Engineer: The target is a STAS domain-containing protein from Nitrospirota: MNNFSILSKTINGIVIFLPKGYVNDLGAENLEHACEEFLSKEMKKVVINFSEIQYINSIGASIFTGIVQKIAEHNGMLCFTNMKKVHSDVFEMLGITRHVKVFKEEKDAVNFLKESN

The starting binder is an antibody Fv: VH: QVQLVQSGAEVKKPGSSVKVSCKASGYTFSSYVIHWVRQAPGQGLEWMGIILPSIDFAYYNQRFKGRVTITADESTSTAYMELSSLRSEDTAVYYCARTSIKDLQLQYWGQGTLVTVSS VL: DIVMTQTPLSLSVTPGQPASISCRSSQSLQIFKGNTYLHWYLQKPGQSPQLLIYKASNRASGVPDRFSGSGSGTDFTLKISRVEAEDVGVYYCMQSIINPITFGQGTKLEIK

A model of the two together, with the target as the first chain:
Amino acid sequence: MNNFSILSKTINGIVIFLPKGYVNDLGAENLEHACEEFLSKEMKKVVINFSEIQYINSIGASIFTGIVQKIAEHNGMLCFTNMKKVHSDVFEMLGITRHVKVFKEEKDAVNFLKESN
Amino acid sequence: QVQLVQSGAEVKKPGSSVKVSCKASGYTFSSYVIHWVRQAPGQGLEWMGIILPSIDFAYYNQRFKGRVTITADESTSTAYMELSSLRSEDTAVYYCARTSIKDLQLQYWGQGTLVTVSS
Amino acid sequence: DIVMTQTPLSLSVTPGQPASISCRSSQSLQIFKGNTYLHWYLQKPGQSPQLLIYKASNRASGVPDRFSGSGSGTDFTLKISRVEAEDVGVYYCMQSIINPITFGQGTKLEIK
């Protein structure tokens, strides 16, 4: 039984990840590797949509620091969307959300990134 | 008034463990984060980790990976830090501190707990 | 980890004279919209650290106005316009922009 999966899509040079299920160390590492693949193709505008995430453990959350740093190293932009309060509290406590723009809906993040150079 | 009162000083042998308590009062315990910070004699401050009691979520400085455990007991409004496999370099004053989730500015501090590790 | 470097490590100041402490970070402590995640603490002899300045320039409740903070990016300064005897202790800068939270080495302020 698969506890974690990632859908991805692209819109006008923007990569949108839709991780589903349990974001533990393995799940977060898989997401990090997926980000690396798109960054290697110069796709530097990234959205992570949290709507299908059920659970994040502490190790999984800590790997997001690496994702934030990697996107910053490529002069990219990272947005989070559709966060539940529990997940946003964890990421705020860990200082992760200070480095990203957070939007309620995916469309708002896409519109923001389209206007950014 | 927000207060953080820590357990008393301890003397430990190398290889053992220590568990320091931090009893909170004057606020809704589960709604705020508790940090643990230590200070070796004559040295600076070193951040160990953090807990959000409402969801029992703890996060640790990787420097202490595998040796530190931070927990909270909502029924007693008490946070705990346990450090295992003690070394002489772990001799320090251990502080708990409270922040809001949002700002992490460590406004309220406990009085500190001296842990001495000697053979 | 973000390295926080304070200068000087020790200050000896005549009462009534100004003092200035520098803190430099290995990475920017600002993100978009100008928020700055740099804070200053004073640890008086035998006491726990106490917050003086948060977000680079805001005085914490009860802190005298002779204390001020300034700076941006990677360079920050704490100033005491007129040092008093009660200001003795060790001053620390702290960044909270990225985990792990890190502190400067400390600056010991003494009265001469």

How does it sit?

Analyst: I label heavy-chain residues HC and light-chain residues LC, leave target residues unprefixed, and number each chain sequentially. HC V33, HC I50, HC L52, HC F57 and HC I101 surround M93 on a target helix, while the light-chain loops meet L94 and the stretch from R98 to K101. Every structure and outcome here is a computed prediction, with no lab measurement.

Engineer: HC L104 rests against R98. Would you expect HC L104D to destabilise the complex?

Analyst: Yes, it is likely destabilised severely, with no reliable pose. Despite the nearby arginine, a carboxylate may be hard to accommodate beside HC D103.

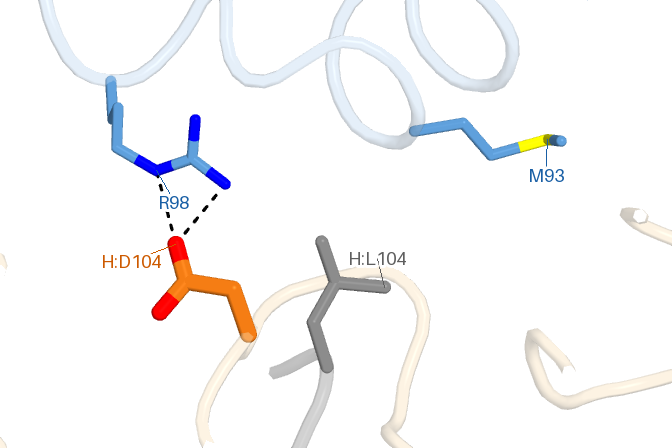
HC L104D near M93 and R98, with the old side chain gray, the new one orange and target residues blue. Throughout, dashed lines are the polar contacts of just the one model drawn; the description keeps to bonds found in a majority of the models.

Engineer: HC Y59 touches S62 and L94, HC D103 has no lasting target contact, and LC F32 covers H99 through K101. Does HC Y59R + HC D103S + LC F32V sacrifice binding strength?

Analyst: Yes, predicted strength drops sharply, and placement becomes uncertain. Losing two aromatic contacts could contribute, but the changes can't be separated.

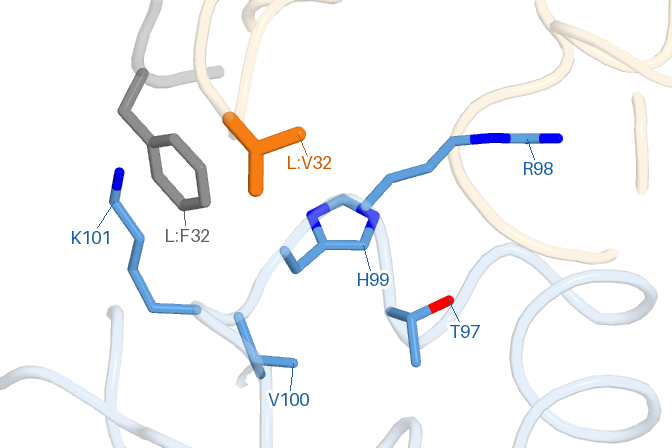
LC F32V beside H99, V100 and K101, overlaid on the parent's pose.

Engineer: LC Y37 contacts R98, and LC N99 hydrogen-bonds to the backbone of L94, a residue HC Y59 also touches. What does HC Y59W + LC Y37L + LC N99D do to binding?

Analyst: It greatly weakens predicted binding, leaving no trustworthy structure. Crowding or charge near L94, or poorer cover for R98, might be responsible.

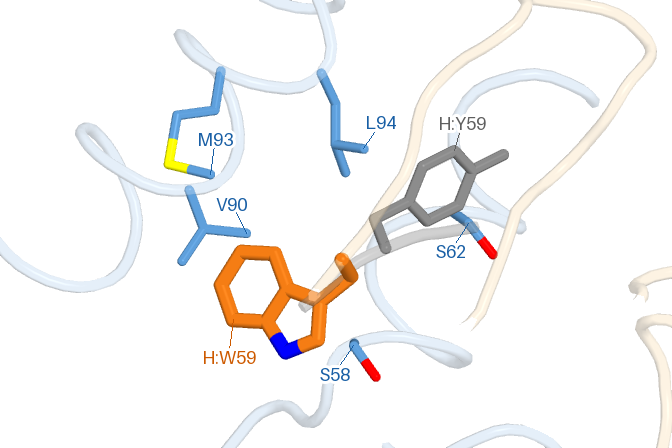
HC Y59W near S58, S62 and L94.

Engineer: HC D103 lacks a steady target partner. How's binding affected by HC D103T alone?

Analyst: Very negatively, in the prediction, and the pose is unresolved. Target contacts don't explain this; perhaps the aspartate helps shape CDR-H3.

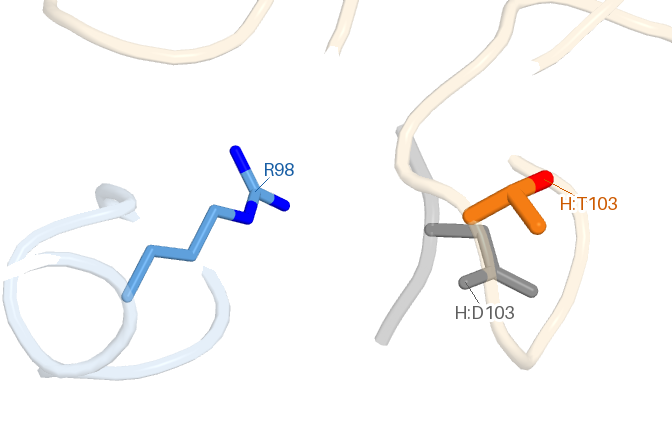
HC D103T near R98, overlaid on the parent's pose.

Engineer: HC K102 bonds to R98 through its own backbone. Imagine the parent, our best design so far, with only HC K102L. How would affinity compare?

Analyst: Expected affinity is much lower, without a dependable pose. Leucine has the same backbone, so lysine's charge or its influence on the loop may matter.

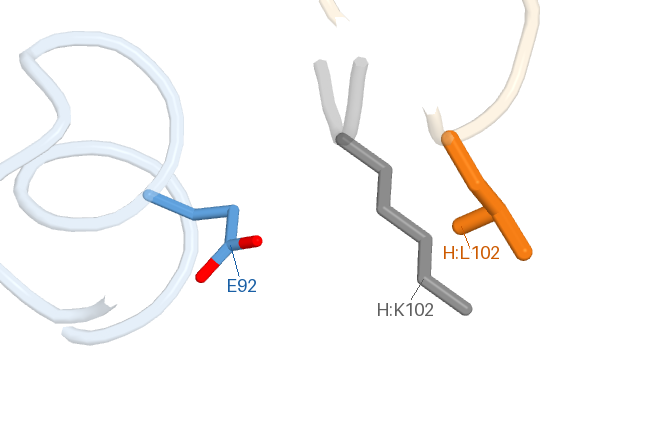
HC K102L near E92, overlaid on the parent's pose.

Engineer: HC I101 nestles against D89, E92 and M93. Would you expect HC I101F to destabilise the complex?

Analyst: Yes, it is likely destabilised. The new contacts are uncertain, but a rigid ring may be too bulky against this helix.

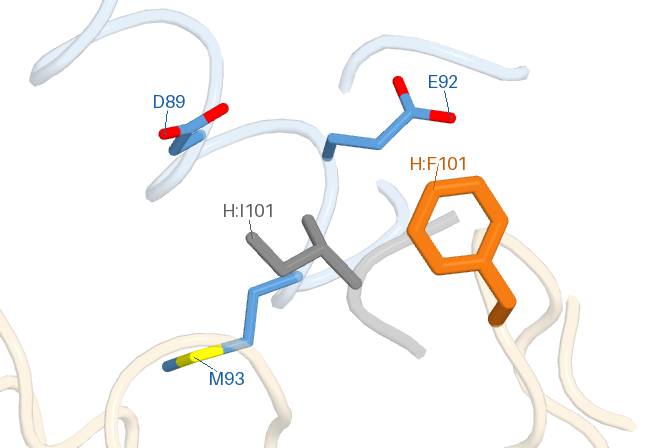
HC I101F against D89, E92 and M93, overlaid on the parent's pose.

Engineer: HC I55 touches only V86. Does HC I55Y sacrifice strength?

Analyst: No, predicted strength improves, and this becomes the parent. Tyrosine keeps V86 and reaches D89 with a hydrogen bond. That reach may help in this setting, though it doesn't show the bond is necessary.

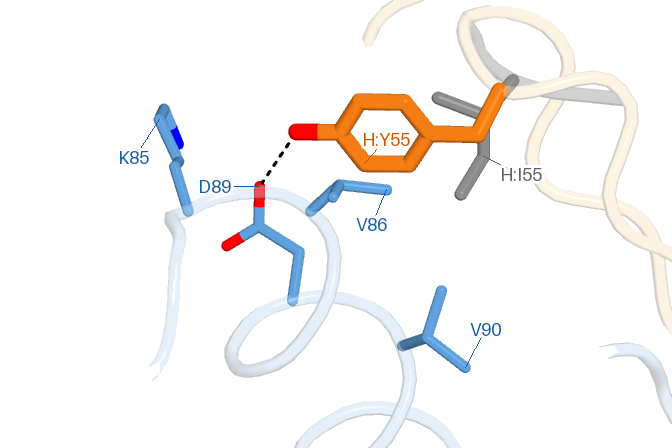
HC I55Y beside V86 and D89.

Engineer: Now HC Y55 bonds to D89, HC Y59 meets S62 and L94, and HC L104 touches M93. What does HC Y55F + HC Y59F + HC L104I do?

Analyst: It weakens modelled binding drastically, and no clear pose emerges. Two hydroxyls disappear and branching shifts in CDR-H3; any of these could matter.

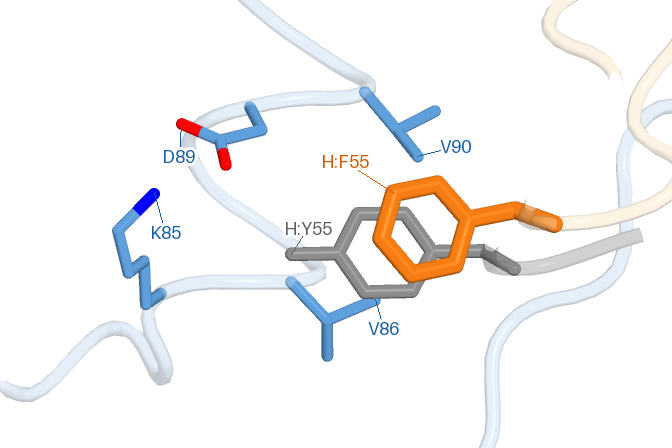
HC Y55F beside V86 and D89.

Engineer: HC F57 spans N57, S58, V90, M93 and L94, HC L104 touches M93, and LC I31 meets R98. How's binding affected by HC F57L + HC L104E + LC I31Y?

Analyst: Very negatively, by prediction, with no credible placement. Losing a central ring or adding another acid to CDR-H3 could explain it, though neither is isolated.

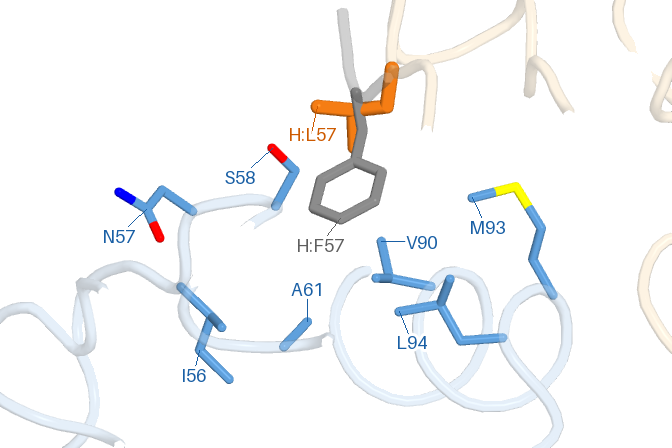
HC F57L among N57, S58, V90, M93 and L94.

Engineer: LC I31 touches R98, LC F32 touches R98, H99 and K101, and LC N99 pairs backbones with L94. How would affinity compare with LC I31D + LC F32L + LC N99M?

Analyst: Predicted affinity is higher, and all three carry forward. LC D31 stays against R98, which LC I97 now also touches. LC L32 adds a backbone-to-backbone hydrogen bond with R98 and contacts H99 through K101, while LC M99 retains the L94 bond. Charge complementarity and better hydrophobic packing are plausible, but the credit belongs to the set.

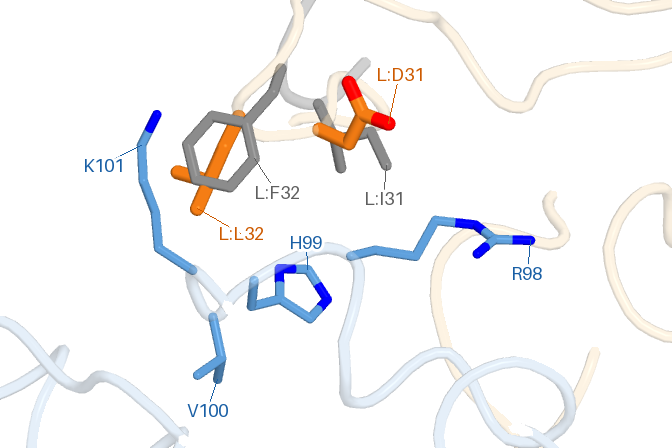
LC I31D + LC F32L beside R98, H99, V100 and K101.

Engineer: LC M99 lies against L94, their backbones bonded. Would you expect LC M99Y to destabilise the complex?

Analyst: Yes, it is likely destabilised. Tyrosine touches M93 and L94 but bonds to the M93 backbone instead. Although HC A58 gains a bond to S58, LC I97 loses packing against R98, and LC I98 against T65 and G95. The ring probably displaces CDR-L3.

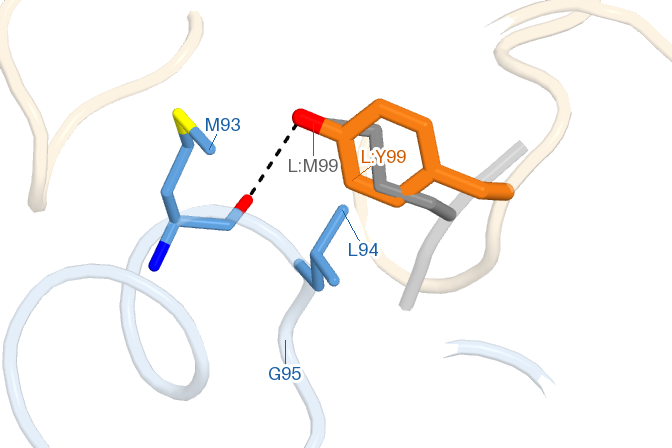
LC M99Y near M93, L94 and G95.

Engineer: HC L104 now only grazes M93 and R98. Does HC L104S sacrifice strength?

Analyst: No, computed strength improves, giving a new parent. Serine merely brushes R98, so contacts don't explain the gain. A small, neutral residue may suit the loop, whereas aspartate, on an earlier parent, brings a charge.

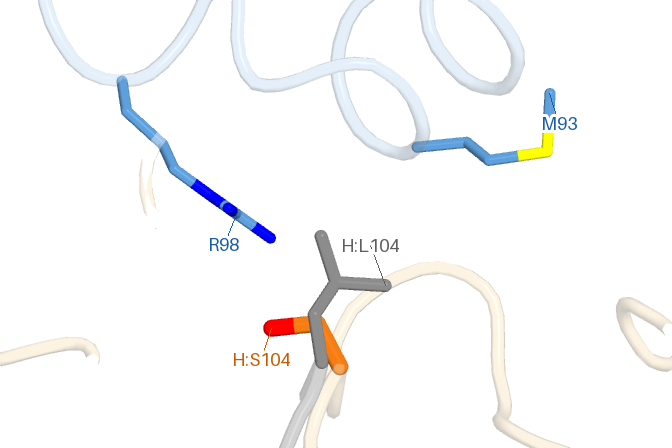
HC L104S near M93 and R98.

Engineer: HC Y55 holds V86 and D89, HC F57 covers the patch around M93 and L94, and HC I101 meets D89, E92 and M93. What does HC Y55V + HC F57Y + HC I101L do?

Analyst: It weakens predicted binding. HC V55 keeps only V86, and HC L101 loses E92. HC Y57 bonds to the N57 backbone but gives up S58 and L94. The lost packing may outweigh the new bond.

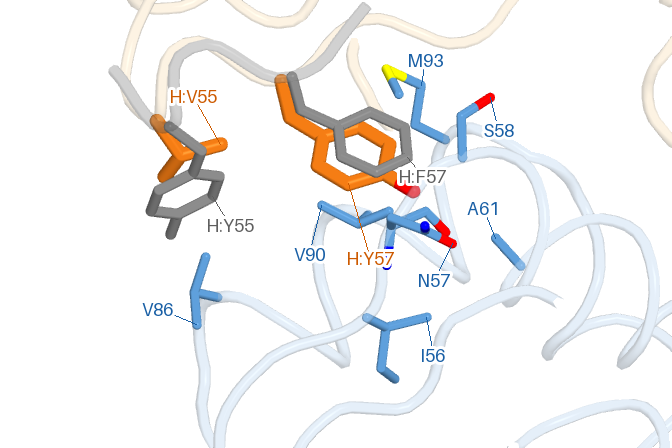
HC Y55V + HC F57Y near N57, V86, V90 and M93.

Engineer: HC I50 leans on M93. How's binding affected by HC I50M?

Analyst: It isn't, really, in the prediction, so the parent stays. Methionine reaches L94 as well as M93, but its flexibility may offset the extra contact.

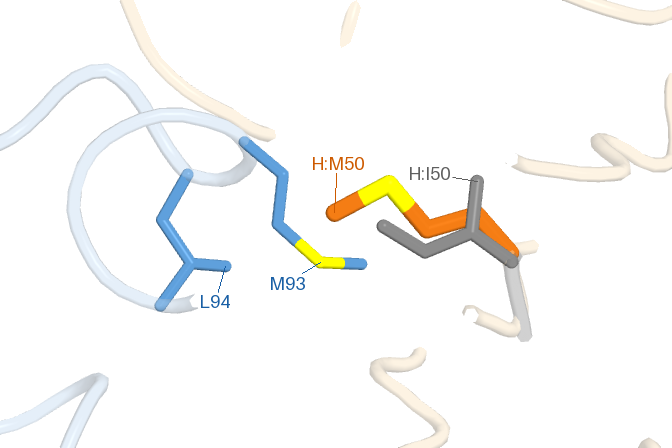
HC I50M beside M93 and L94.

Engineer: HC Y55 bonds to D89, HC F57 reaches M93 and L94, and LC L32 bonds to R98 while touching H99 and V100. Imagine HC Y55F + HC F57Y + LC L32I. How would affinity compare?

Analyst: Expected affinity is lower. HC F55 adds K85 but loses the D89 bond, LC I32 adds K101, and HC S104 gains a bond to R98. HC Y57 bonds to the N57 and S58 backbones and again leaves L94. That recurrence makes HC F57Y a suspect, though no round isolates it.

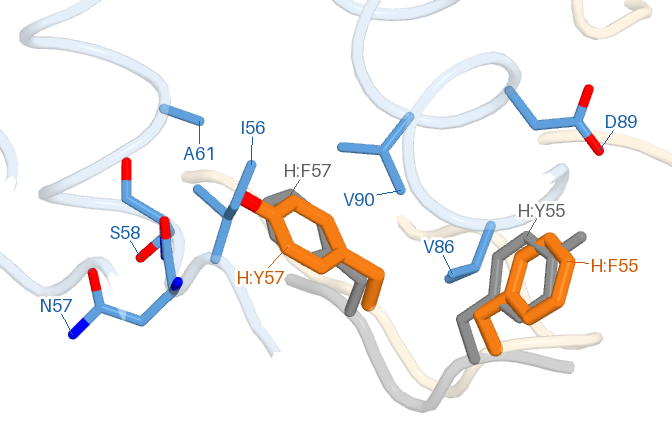
HC Y55F + HC F57Y near N57, S58, V86 and D89.

Engineer: Given HC Y55's contacts with V86 and D89, would you expect HC Y55V alone to destabilise the complex?

Analyst: No, stability likely stays about the same, and the parent is kept. Valine touches only V86; elsewhere, LC L32 gains K101 and HC F57 loses L94. The D89 bond therefore looks dispensable in this parent, and losing that L94 contact can't by itself explain the HC F57Y rounds.

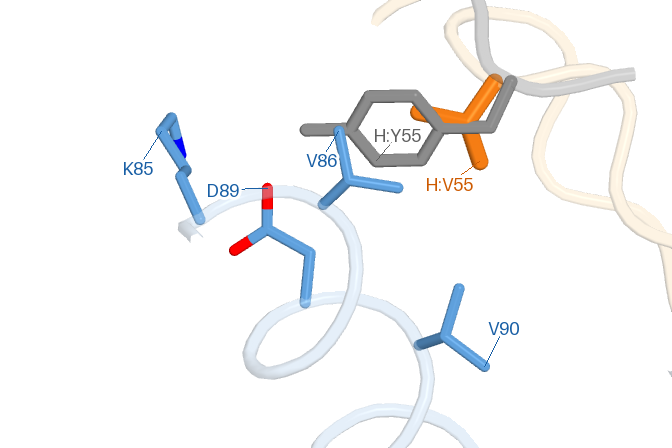
HC Y55V beside V86 and D89.

Engineer: HC I101 still meets D89, E92 and M93. Does HC I101V sacrifice strength?

Analyst: No, predicted strength is preserved, though the change isn't adopted. Valine keeps the same partners, suggesting that a compact branched side chain suffices.

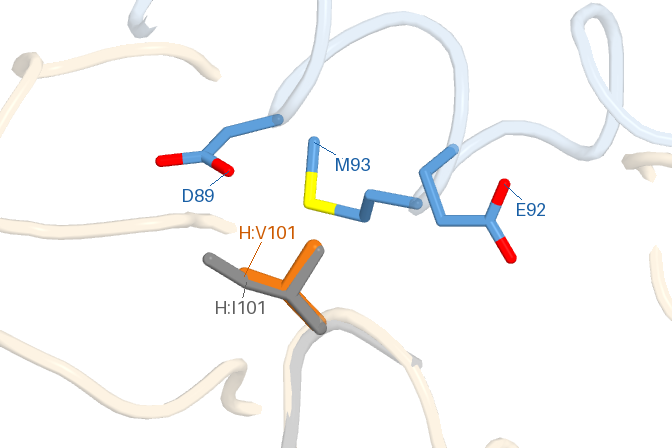
HC I101V against D89, E92 and M93.

Engineer: Which design ranks highest?

Analyst: The one carrying HC I55Y + HC L104S + LC I31D + LC F32L + LC N99M, which has a confidently modelled interface and ranks far above the start: VH: QVQLVQSGAEVKKPGSSVKVSCKASGYTFSSYVIHWVRQAPGQGLEWMGIILPSYDFAYYNQRFKGRVTITADESTSTAYMELSSLRSEDTAVYYCARTSIKDSQLQYWGQGTLVTVSS VL: DIVMTQTPLSLSVTPGQPASISCRSSQSLQDLKGNTYLHWYLQKPGQSPQLLIYKASNRASGVPDRFSGSGSGTDFTLKISRVEAEDVGVYYCMQSIIMPITFGQGTKLEIK

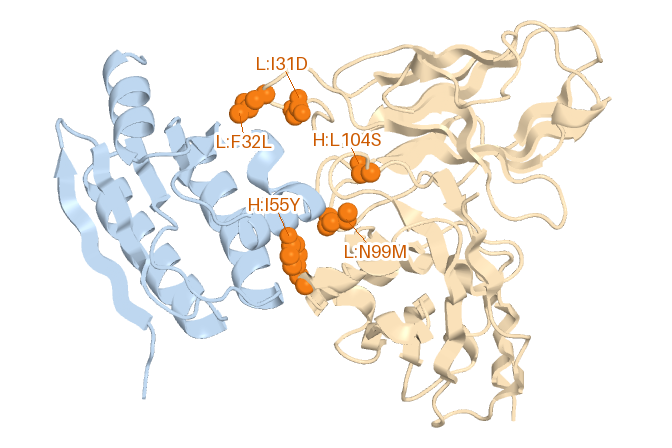
The final complex, target pale blue and binder pale orange, with side chains that differ from the start as orange spheres.

Engineer: So what does this target want from a binder?

Analyst: The predictions favor a hydrophobic cradle for M93 and L94, built from HC V33, HC I50, HC L52, HC F57, HC Y59 and isoleucine or valine at HC 101. Methionine is tolerated at HC 50, and tyrosine or valine serves at HC 55.

They also favor light-chain backbone hydrogen bonds to L94 and R98, with LC Y37 against R98 and the combination of acidic LC D31 with nonpolar LC L32 and LC M99. In CDR-H3, they favor keeping HC K102 and HC D103, followed by a small, neutral residue. They argue against acids at HC 104, bulky rings at HC 101 or LC 99 and, less certainly, tyrosine at HC 57.